# Recognition of an archaeal winged helix protein by a nanobody

The target was an ArnR1-like winged helix-turn-helix domain-containing protein from Euryarchaeota: MLNEIEIAVLISICHKTKMSKKVHIPKQYFLNRFKGRKRVYAEKALLSLIKKGYVIKHPTRGEMTYQLTDFGRKECMKFAGS

The starting nanobody was: QVQLQESGGGLVQAGGSLRLSCTASGRTSSIYVMGWFRQAPGKEREFVATVSWKSGSTDYADSVKGRFTISRDNAKNTVYLQMNSLKPEDTAVYYCAALASIDDDDGLVSEYWGQGTQVTVSS

Here is the predicted structure of the unmutated complex.
Amino acid sequence: MLNEIEIAVLISICHKTKMSKKVHIPKQYFLNRFKGRKRVYAEKALLSLIKKGYVIKHPTRGEMTYQLTDFGRKECMKFAGS
Amino acid sequence: QVQLQESGGGLVQAGGSLRLSCTASGRTSSIYVMGWFRQAPGKEREFVATVSWKSGSTDYADSVKGRFTISRDNAKNTVYLQMNSLKPEDTAVYYCAALASIDDDDGLVSEYWGQGTQVTVSS
């Protein structure tokens, strides 16, 4: 199950990738909205989302990027209709 | 490791019904959720239906609500997709999918996929 912070980070990823599995983005694109202590919690939530199979890492030449799995996209759809 | 095997696909006329089955084997106790995704030619794979392994809670894509029903048989490690009132737009390869932990640690979870079964709905 996903907690409130994990859901917020997942939604941020879904928004920045426009719900596409083909898009992979650097951490700052979806985490910069979380400031101060919220950023610390958001970083931990990102690791948890990866561990739980909703997000995968995609290394590039210059930096680590992140992309949705099929189950990650599906979870975002639960919140998009609200 | 989890292995998934689909069955039940085929050719059916619009308005008809099909029932898909998917049996899980291997480390089936590690499964969190199972369900179905589908992919039509030239399109991205899309969510159809899932059922939570622990709670039995179900989710459906809007396009199939009221027509498709997902169910499970925990004793057989099997999920079913009952597809009624089929439309040509439902034509796709249907994939069984599961989220399951990779090992017995409370560590990484991965997606596991079947080989897919073709569903073709003719008008």
């Amino acid at each position: 199950m996903l907690n409130e912070i994990e859901i917020a980070v997942l939604i941020s990823i879904c928004h920045k990738t426009k719900m596409s599995k083909k898009v992979h983005i650097p951490k700052q694109y979806f985490l910069n909205r979380f400031k101060g202590r919220k950023r610390v919690y958001a970083e931990k939530a990102l690791l948890s989302l990866i561990k739980k199979g909703y997000v995968i890492k995609h290394p590039t030449r210059g930096e680590m990027t992140y992309q949705l799995t099929d189950f990650g996209r599906k979870e975002c759809m639960k919140f998009a209709g609200s | 490791q989890v292995q998934l095997q689909e069955s039940g696909g085929g050719l059916v006329q619009a308005g008809g019904s099909l029932r898909l089955s998917c049996t899980a084997s291997g480390r089936t106790s590690s499964i969190y959720v199972m369900g179905w995704f589908r992919q039509a030619p030239g399109k991205e794979r899309e969510f159809v239906a899932t059922v939570s392994w622990k709670s039995g809670s179900t989710d459906y894509a809007d396009s199939v609500k009221g027509r498709f029903t997902i169910s499970r048989d925990n004793a057989k490690n099997t999920v079913y997709l009952q597809m009624n009132s089929l439309k040509p737009e439902d034509t796709a390869v249907y994939y069984c999918a599961a989220l399951a932990s990779i090992d017995d640690d409370d560590g990484l979870v991965s997606e596991y996929w079947g080989q897919g079964t073709q569903v073709t709905v003719s008008s």

Residues are numbered sequentially along each chain, without an antibody numbering scheme. All structures and outcomes here were computed, and none was measured in an assay.

The site centred on a target helix bearing Asp70, Phe71, Arg73, Lys74 and Lys78. Beside it lay Thr69 and the stretch from Lys51 to Tyr54. The nanobody's Val33, Phe37, Ala97 and Leu99 gathered around Phe71, while its Arg45 paired with Asp70 and its Asp59 with Lys74 and Lys78. In CDR3, Leu108 and Val109 lay along Lys51 to Gly53, and Glu111 sat at the start of the helix.

Each mutant was made from, and compared with, the best design so far, called the incumbent.

## 1. L99I/E111G

Following L99I/E111G, the complex was predicted to be less stable, and the starting design remained the incumbent. Leu99 had rested on the target's Gly53, Tyr54 and Phe71. Glu111 had lain against Thr69, Asp70 and Phe71, hydrogen bonding to the backbone of the latter two. The mutant could not be placed reliably, and either the altered branching at 99 or the missing side chain at 111 could have been responsible.

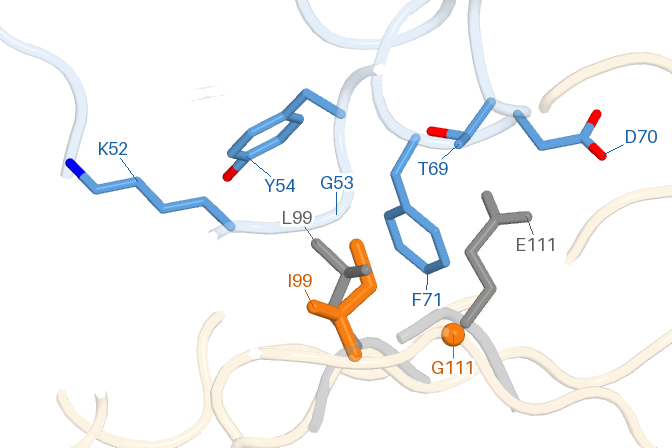
L99I/E111G laid onto the earlier pose near target Tyr54, Asp70 and Phe71, with old side chains gray, new ones orange and target residues blue. In every panel, a dashed line is a polar contact in that particular model; the text counts only contacts that most of the models share.

## 2. E111A

After E111A, the predicted affinity was lower, and no dependable pose emerged. This swap isolated Glu111. Although alanine removed a negative charge near the target's Asp70, it also gave up the backbone hydrogen bonds. The first turn of a helix exposes NH groups that suit a carboxylate, and this benefit probably outweighed the repulsion.

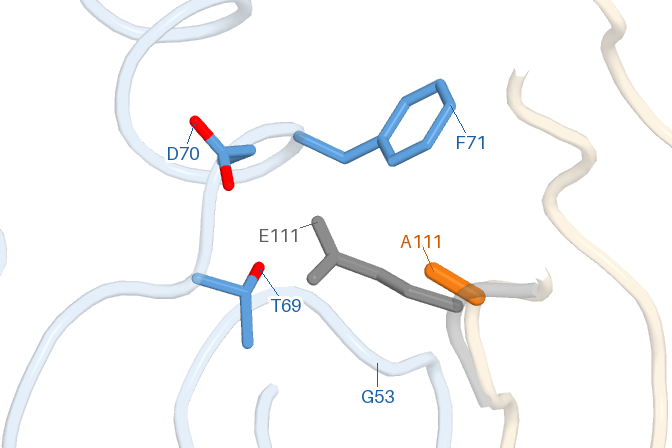
E111A laid onto the earlier pose beside target Thr69, Asp70 and Phe71.

## 3. E111F

Upon E111F, the modelled complex formed less readily, again without a settled pose. Phenylalanine offered ample surface for packing against the target's Phe71, but could not replace the glutamate's hydrogen bonds. Bulk alone did not appear to satisfy this position.

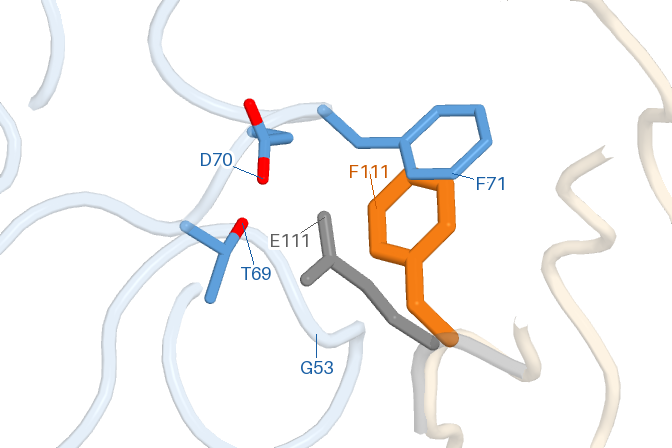
E111F laid onto the earlier pose beside target Thr69, Asp70 and Phe71.

## 4. D106T/L108F

For the D106T/L108F mutant, the predicted strength of binding grew greatly, and it became the incumbent. Both swaps lay in CDR3, by the target's Lys51. Asp106 had only grazed that lysine, whereas Thr106 made a hydrogen bond to it involving the backbone. Phe108 packed on it as leucine had, and a flat ring may have suited the lysine's long hydrocarbon stem better. The nanobody's Glu44 also gained a hydrogen bond to target Ser20, while Leu99 and Val109 left Gly53. Neither swap could be credited alone.

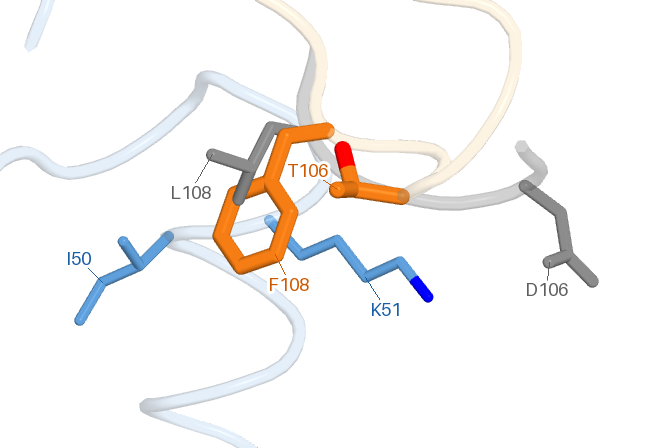
D106T/L108F beside target Ile50 and Lys51.

## 5. F108D

Following F108D, the computed complex was far less stable. Aspartate might have paired with the target's Lys51, but it scarcely reached it, and the nanobody's Glu44 lost its bond to Ser20. Covering the lysine seemed to matter more here than offering an opposite charge.

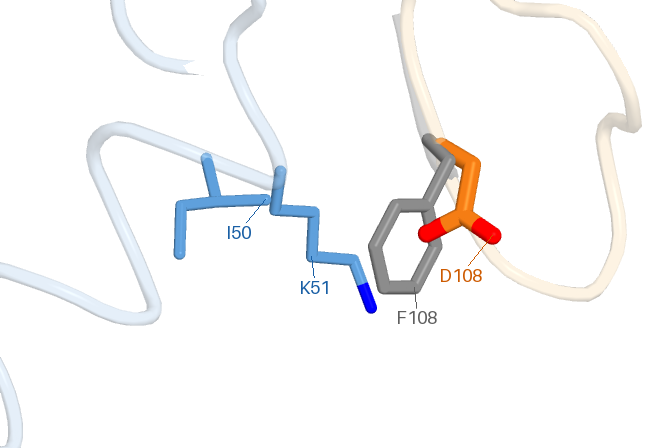
F108D beside target Ile50 and Lys51.

## 6. A98W/T106Y

After A98W/T106Y, the expected affinity was lower. Tryptophan at 98 in CDR3 only brushed the target's Phe71, as alanine had. Tyr106 lost the threonine's hydrogen bond to Lys51 and found no lasting partner. The nanobody's Phe47 gained contact with target Met77, but the new aromatic side chains themselves added bulk without adding interface.

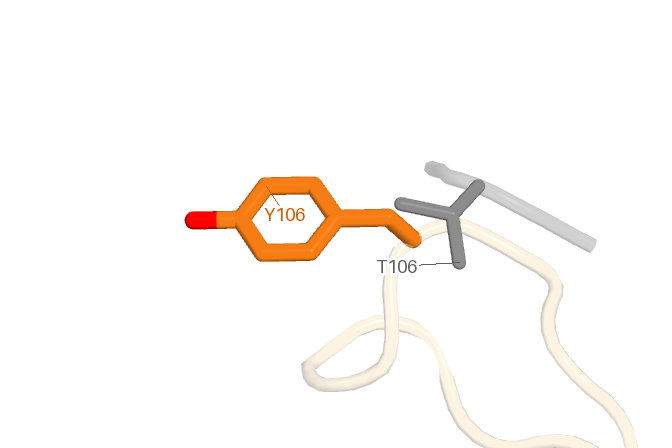
T106Y, with no target residue close enough to be drawn.

## 7. V109Q

Upon V109Q, the complex was predicted to form more readily, and this mutant became the incumbent. Glutamine kept the valine's main-chain hydrogen bond with target Lys51 and its packing on Lys52, while the nanobody's Leu99 regained Gly53. A flexible polar side chain may have sat more comfortably among lysines, but the nearly unchanged contacts did not fully explain the gain.

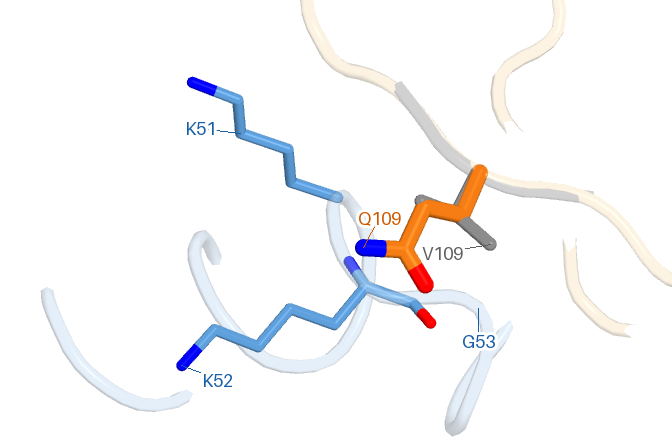
V109Q beside target Lys51, Lys52 and Gly53.

## 8. F108A

For the F108A mutant, predicted binding weakened sharply, and no reliable pose was found. Alanine removed the ring that had lain on the target's Lys51 without introducing a charge. Together with F108D, this suggested that the ring's packing helped anchor CDR3.

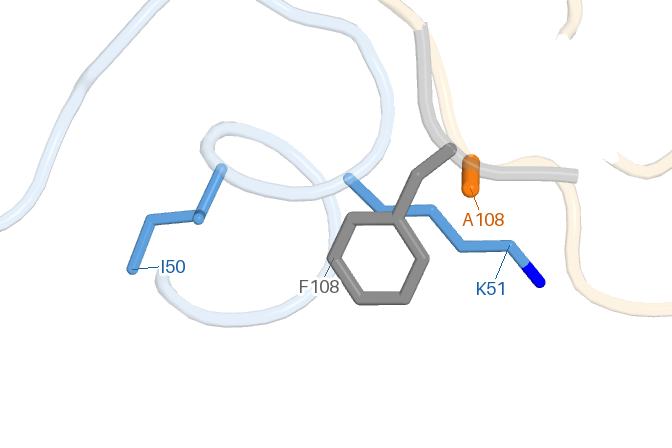
F108A laid onto the earlier pose beside target Ile50 and Lys51.

## 9. F108R/Q109V

Following F108R/Q109V, the modelled complex was much less stable. Arg108 made only glancing contact with the target's Lys51, whose positive charge it shared. Val109 kept the main-chain hydrogen bond and packed along Lys51, Lys52 and Gly53. Returning to valine undid an earlier gain, and losing the ring probably added to the cost.

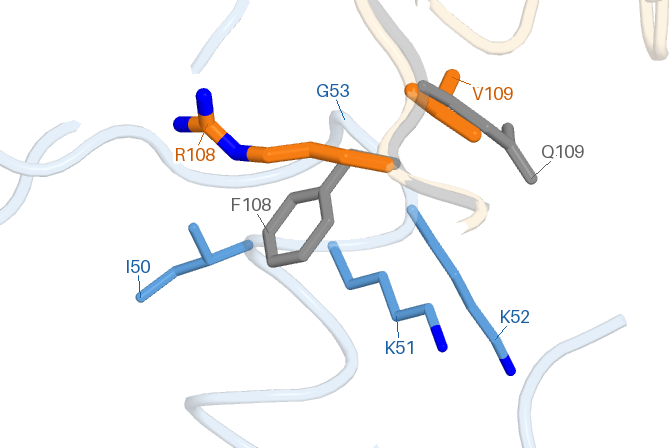
F108R/Q109V beside target Ile50, Lys51, Lys52 and Gly53.

## 10. T50Y/F108I

After T50Y/F108I, the computed affinity was far lower. In CDR2, Thr50 had hydrogen bonded to the target's Lys74. Tyr50 instead bonded to the backbone of Lys52 and packed on Lys52, Tyr54 and Phe71, while Ile108 left Lys51 for target Pro59. The whole nanobody shifted, so that its Glu44 and Arg45 lost their bonds to Arg73 and its Asp59 no longer packed on Lys78. The new contacts apparently did not repay those lost.

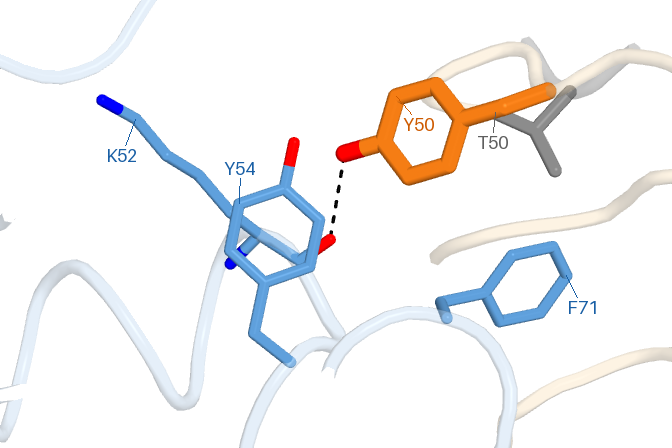
T50Y, with the old binder laid onto the new pose, beside target Lys52, Tyr54 and Phe71.

## 11. F108R/E111I

Upon F108R/E111I, the complex was expected to form far less readily, and its pose was uncertain. The mutant lacked both the ring on target Lys51 and the carboxylate that bonded to the backbone of Asp70 and Phe71. Other swaps at each position had been costly alone, so both probably contributed.

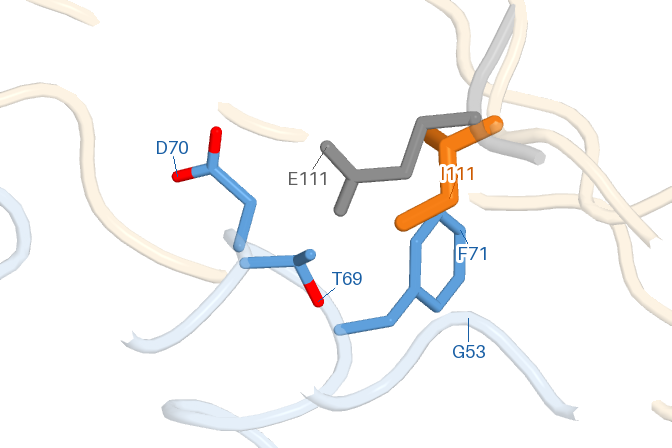
E111I laid onto the earlier pose beside target Thr69, Asp70 and Phe71.

## 12. V33E/S52H

For the V33E/S52H mutant, the predicted strength of binding grew, making it the incumbent. Glu33 in CDR1 preserved the valine's packing on target Phe71 and added a salt bridge to Lys74, despite the nearby Glu75. His52 in CDR2 just touched Lys74, where serine had made no lasting contact. The nanobody's Thr50 also packed on Lys74, and its Glu111 gained a hydrogen bond to Thr69. The salt bridge was a plausible cause, although the swaps were not tested separately.

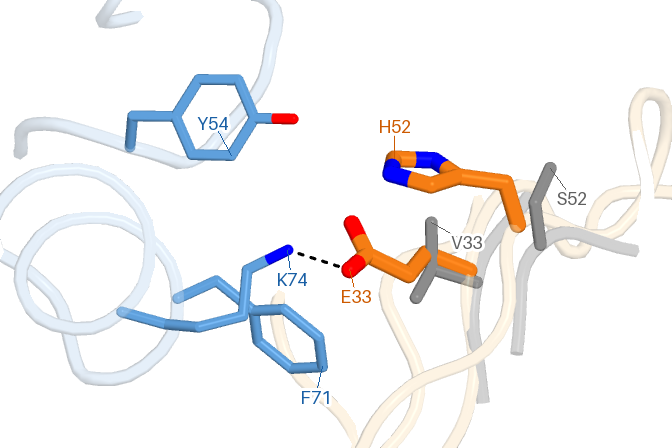
V33E/S52H beside target Tyr54, Phe71 and Lys74.

## 13. A97M/A98L

Following A97M/A98L, the predicted complex was far less stable and had no well-defined pose. At the base of CDR3, Ala97 had packed on the target's Phe71, and Ala98 had skimmed it. Larger side chains may have crowded the ring or disturbed the loop.

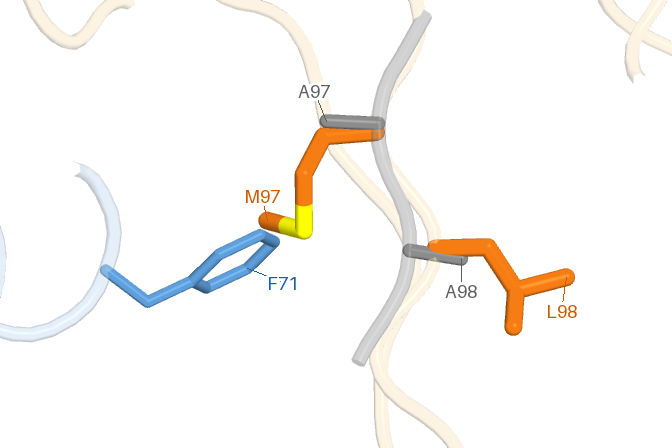
A97M/A98L laid onto the earlier pose beside target Phe71.

## 14. L99F/E111R

After L99F/E111R, the modelled affinity was much lower, and the nanobody could not be positioned with confidence. Phenylalanine enlarged the side chain that had fitted against target Gly53, Tyr54 and Phe71. Arginine complemented Asp70 in charge, but could not accept hydrogen bonds from backbone NH groups. The result agreed with earlier swaps at 111, leaving the share of L99F unknown.

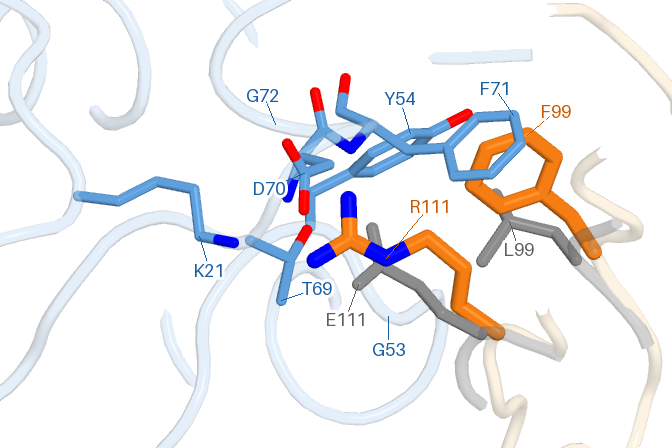
L99F/E111R laid onto the earlier pose near target Tyr54, Thr69, Asp70 and Phe71.

## 15. H52P/G107D

Upon H52P/G107D, the computed complex formed less readily. Pro52 lost the histidine's light touch on target Lys74. Asp107 packed on Lys51 and formed a salt bridge with it, where glycine had hardly reached. The contacts alone did not explain the decline, but introducing proline or removing glycine could have strained a loop.

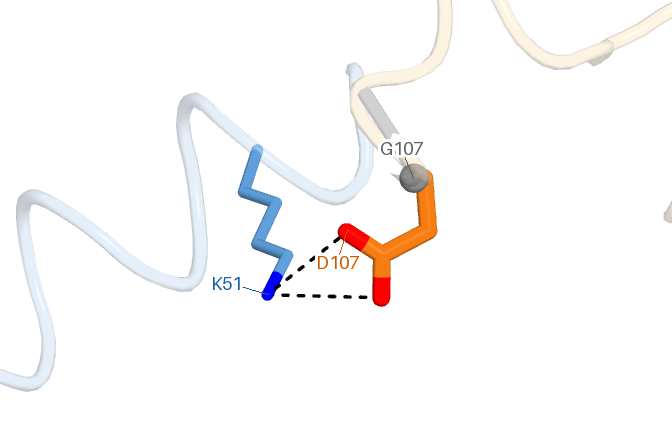
G107D beside target Lys51.

## 16. D59E/L99P

For the D59E/L99P mutant, predicted binding weakened greatly. Glu59 kept the salt bridges to target Lys74 and Lys78 but stopped packing on Lys78. Pro99 touched Phe71 but gave up Gly53 and Tyr54. The pose moved, separating the nanobody's Phe108 from Lys51 and breaking the hydrogen bonds of Glu44 to Ser20 and Arg45 to Arg73. Proline may have reshaped CDR3, though its effect was not isolated.

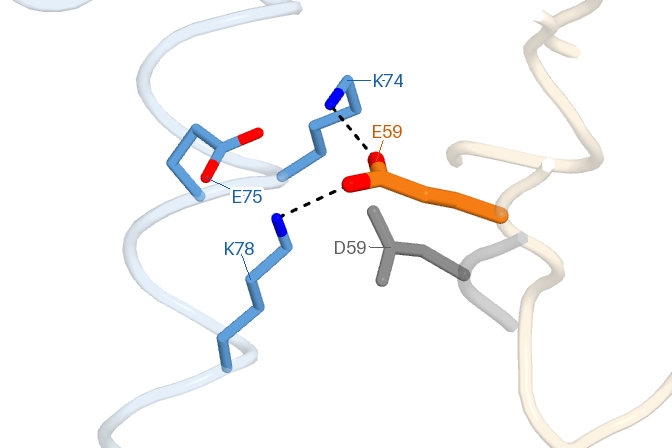
D59E beside target Lys74, Glu75 and Lys78.

## 17. T106D/F108L

Following T106D/F108L, which restored two starting residues, the complex was predicted to be less stable. Thr106 by now only grazed the target's Lys51, and Asp106 made no persistent contact. Leu108 still packed on that lysine. The marginal contact at 106 suggested, without proving, that the ring at 108 was the more valuable part of the pair.

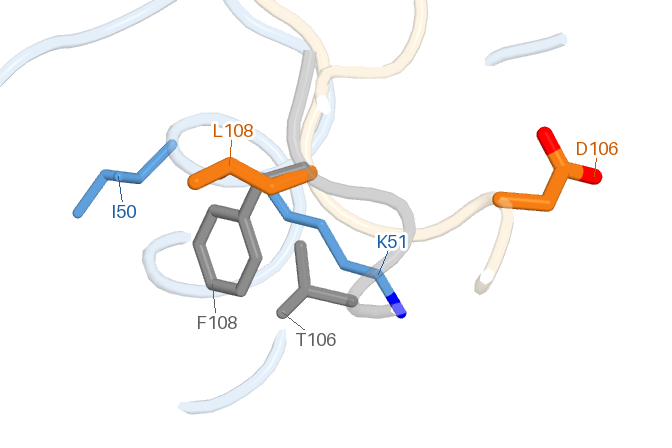
T106D/F108L beside target Ile50 and Lys51.

## The best design

Mutant 12 was the best overall, carrying V33E/S52H/D106T/L108F/V109Q. It was predicted to bind far better than the starting nanobody, with a confidently modelled interface.

Its sequence was: QVQLQESGGGLVQAGGSLRLSCTASGRTSSIYEMGWFRQAPGKEREFVATVHWKSGSTDYADSVKGRFTISRDNAKNTVYLQMNSLKPEDTAVYYCAALASIDDDTGFQSEYWGQGTQVTVSS

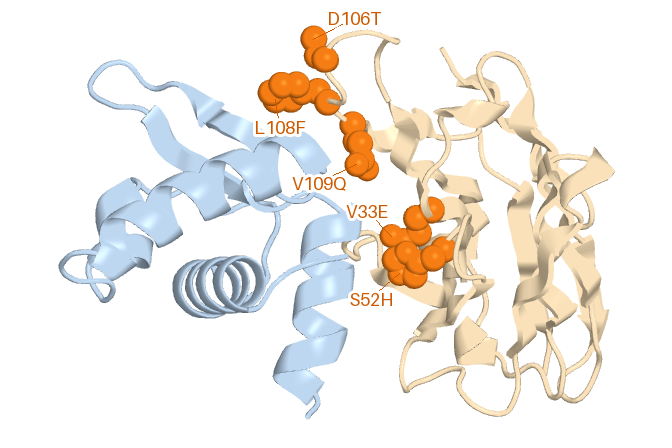
The final complex, with the target pale blue, the nanobody pale orange and side chains that differ from the start as orange spheres.

## What the target wanted from a binder

The predictions favored two CDR3 anchors most clearly: phenylalanine at 108, lying on the target's Lys51, and glutamate at 111, bonding to Thr69 and the backbone of Asp70 and Phe71. At 109 they preferred glutamine to valine, with the main-chain bond to Lys51 intact.

Around the target's Phe71, they favored keeping the small Ala97 and Ala98 and the aliphatic Leu99, although these were changed only in combination. The nanobody's Glu33 and Asp59 supplied negative charge to Lys74, with Asp59 also reaching Lys78 and the compact Thr50 alongside. Framework residues Phe37, Glu44, Arg45, Phe47 and Trp113 completed the interface but were never varied.

The predictions disfavored small or charged residues at 108 and every replacement tried at 111. Mutants with added bulk at 50 or 97 to 99, or with proline in a binding loop, also fared worse. Opposite charge alone was an unreliable guide on this lysine-rich surface, where it seemed to help when existing packing and loop shape were preserved.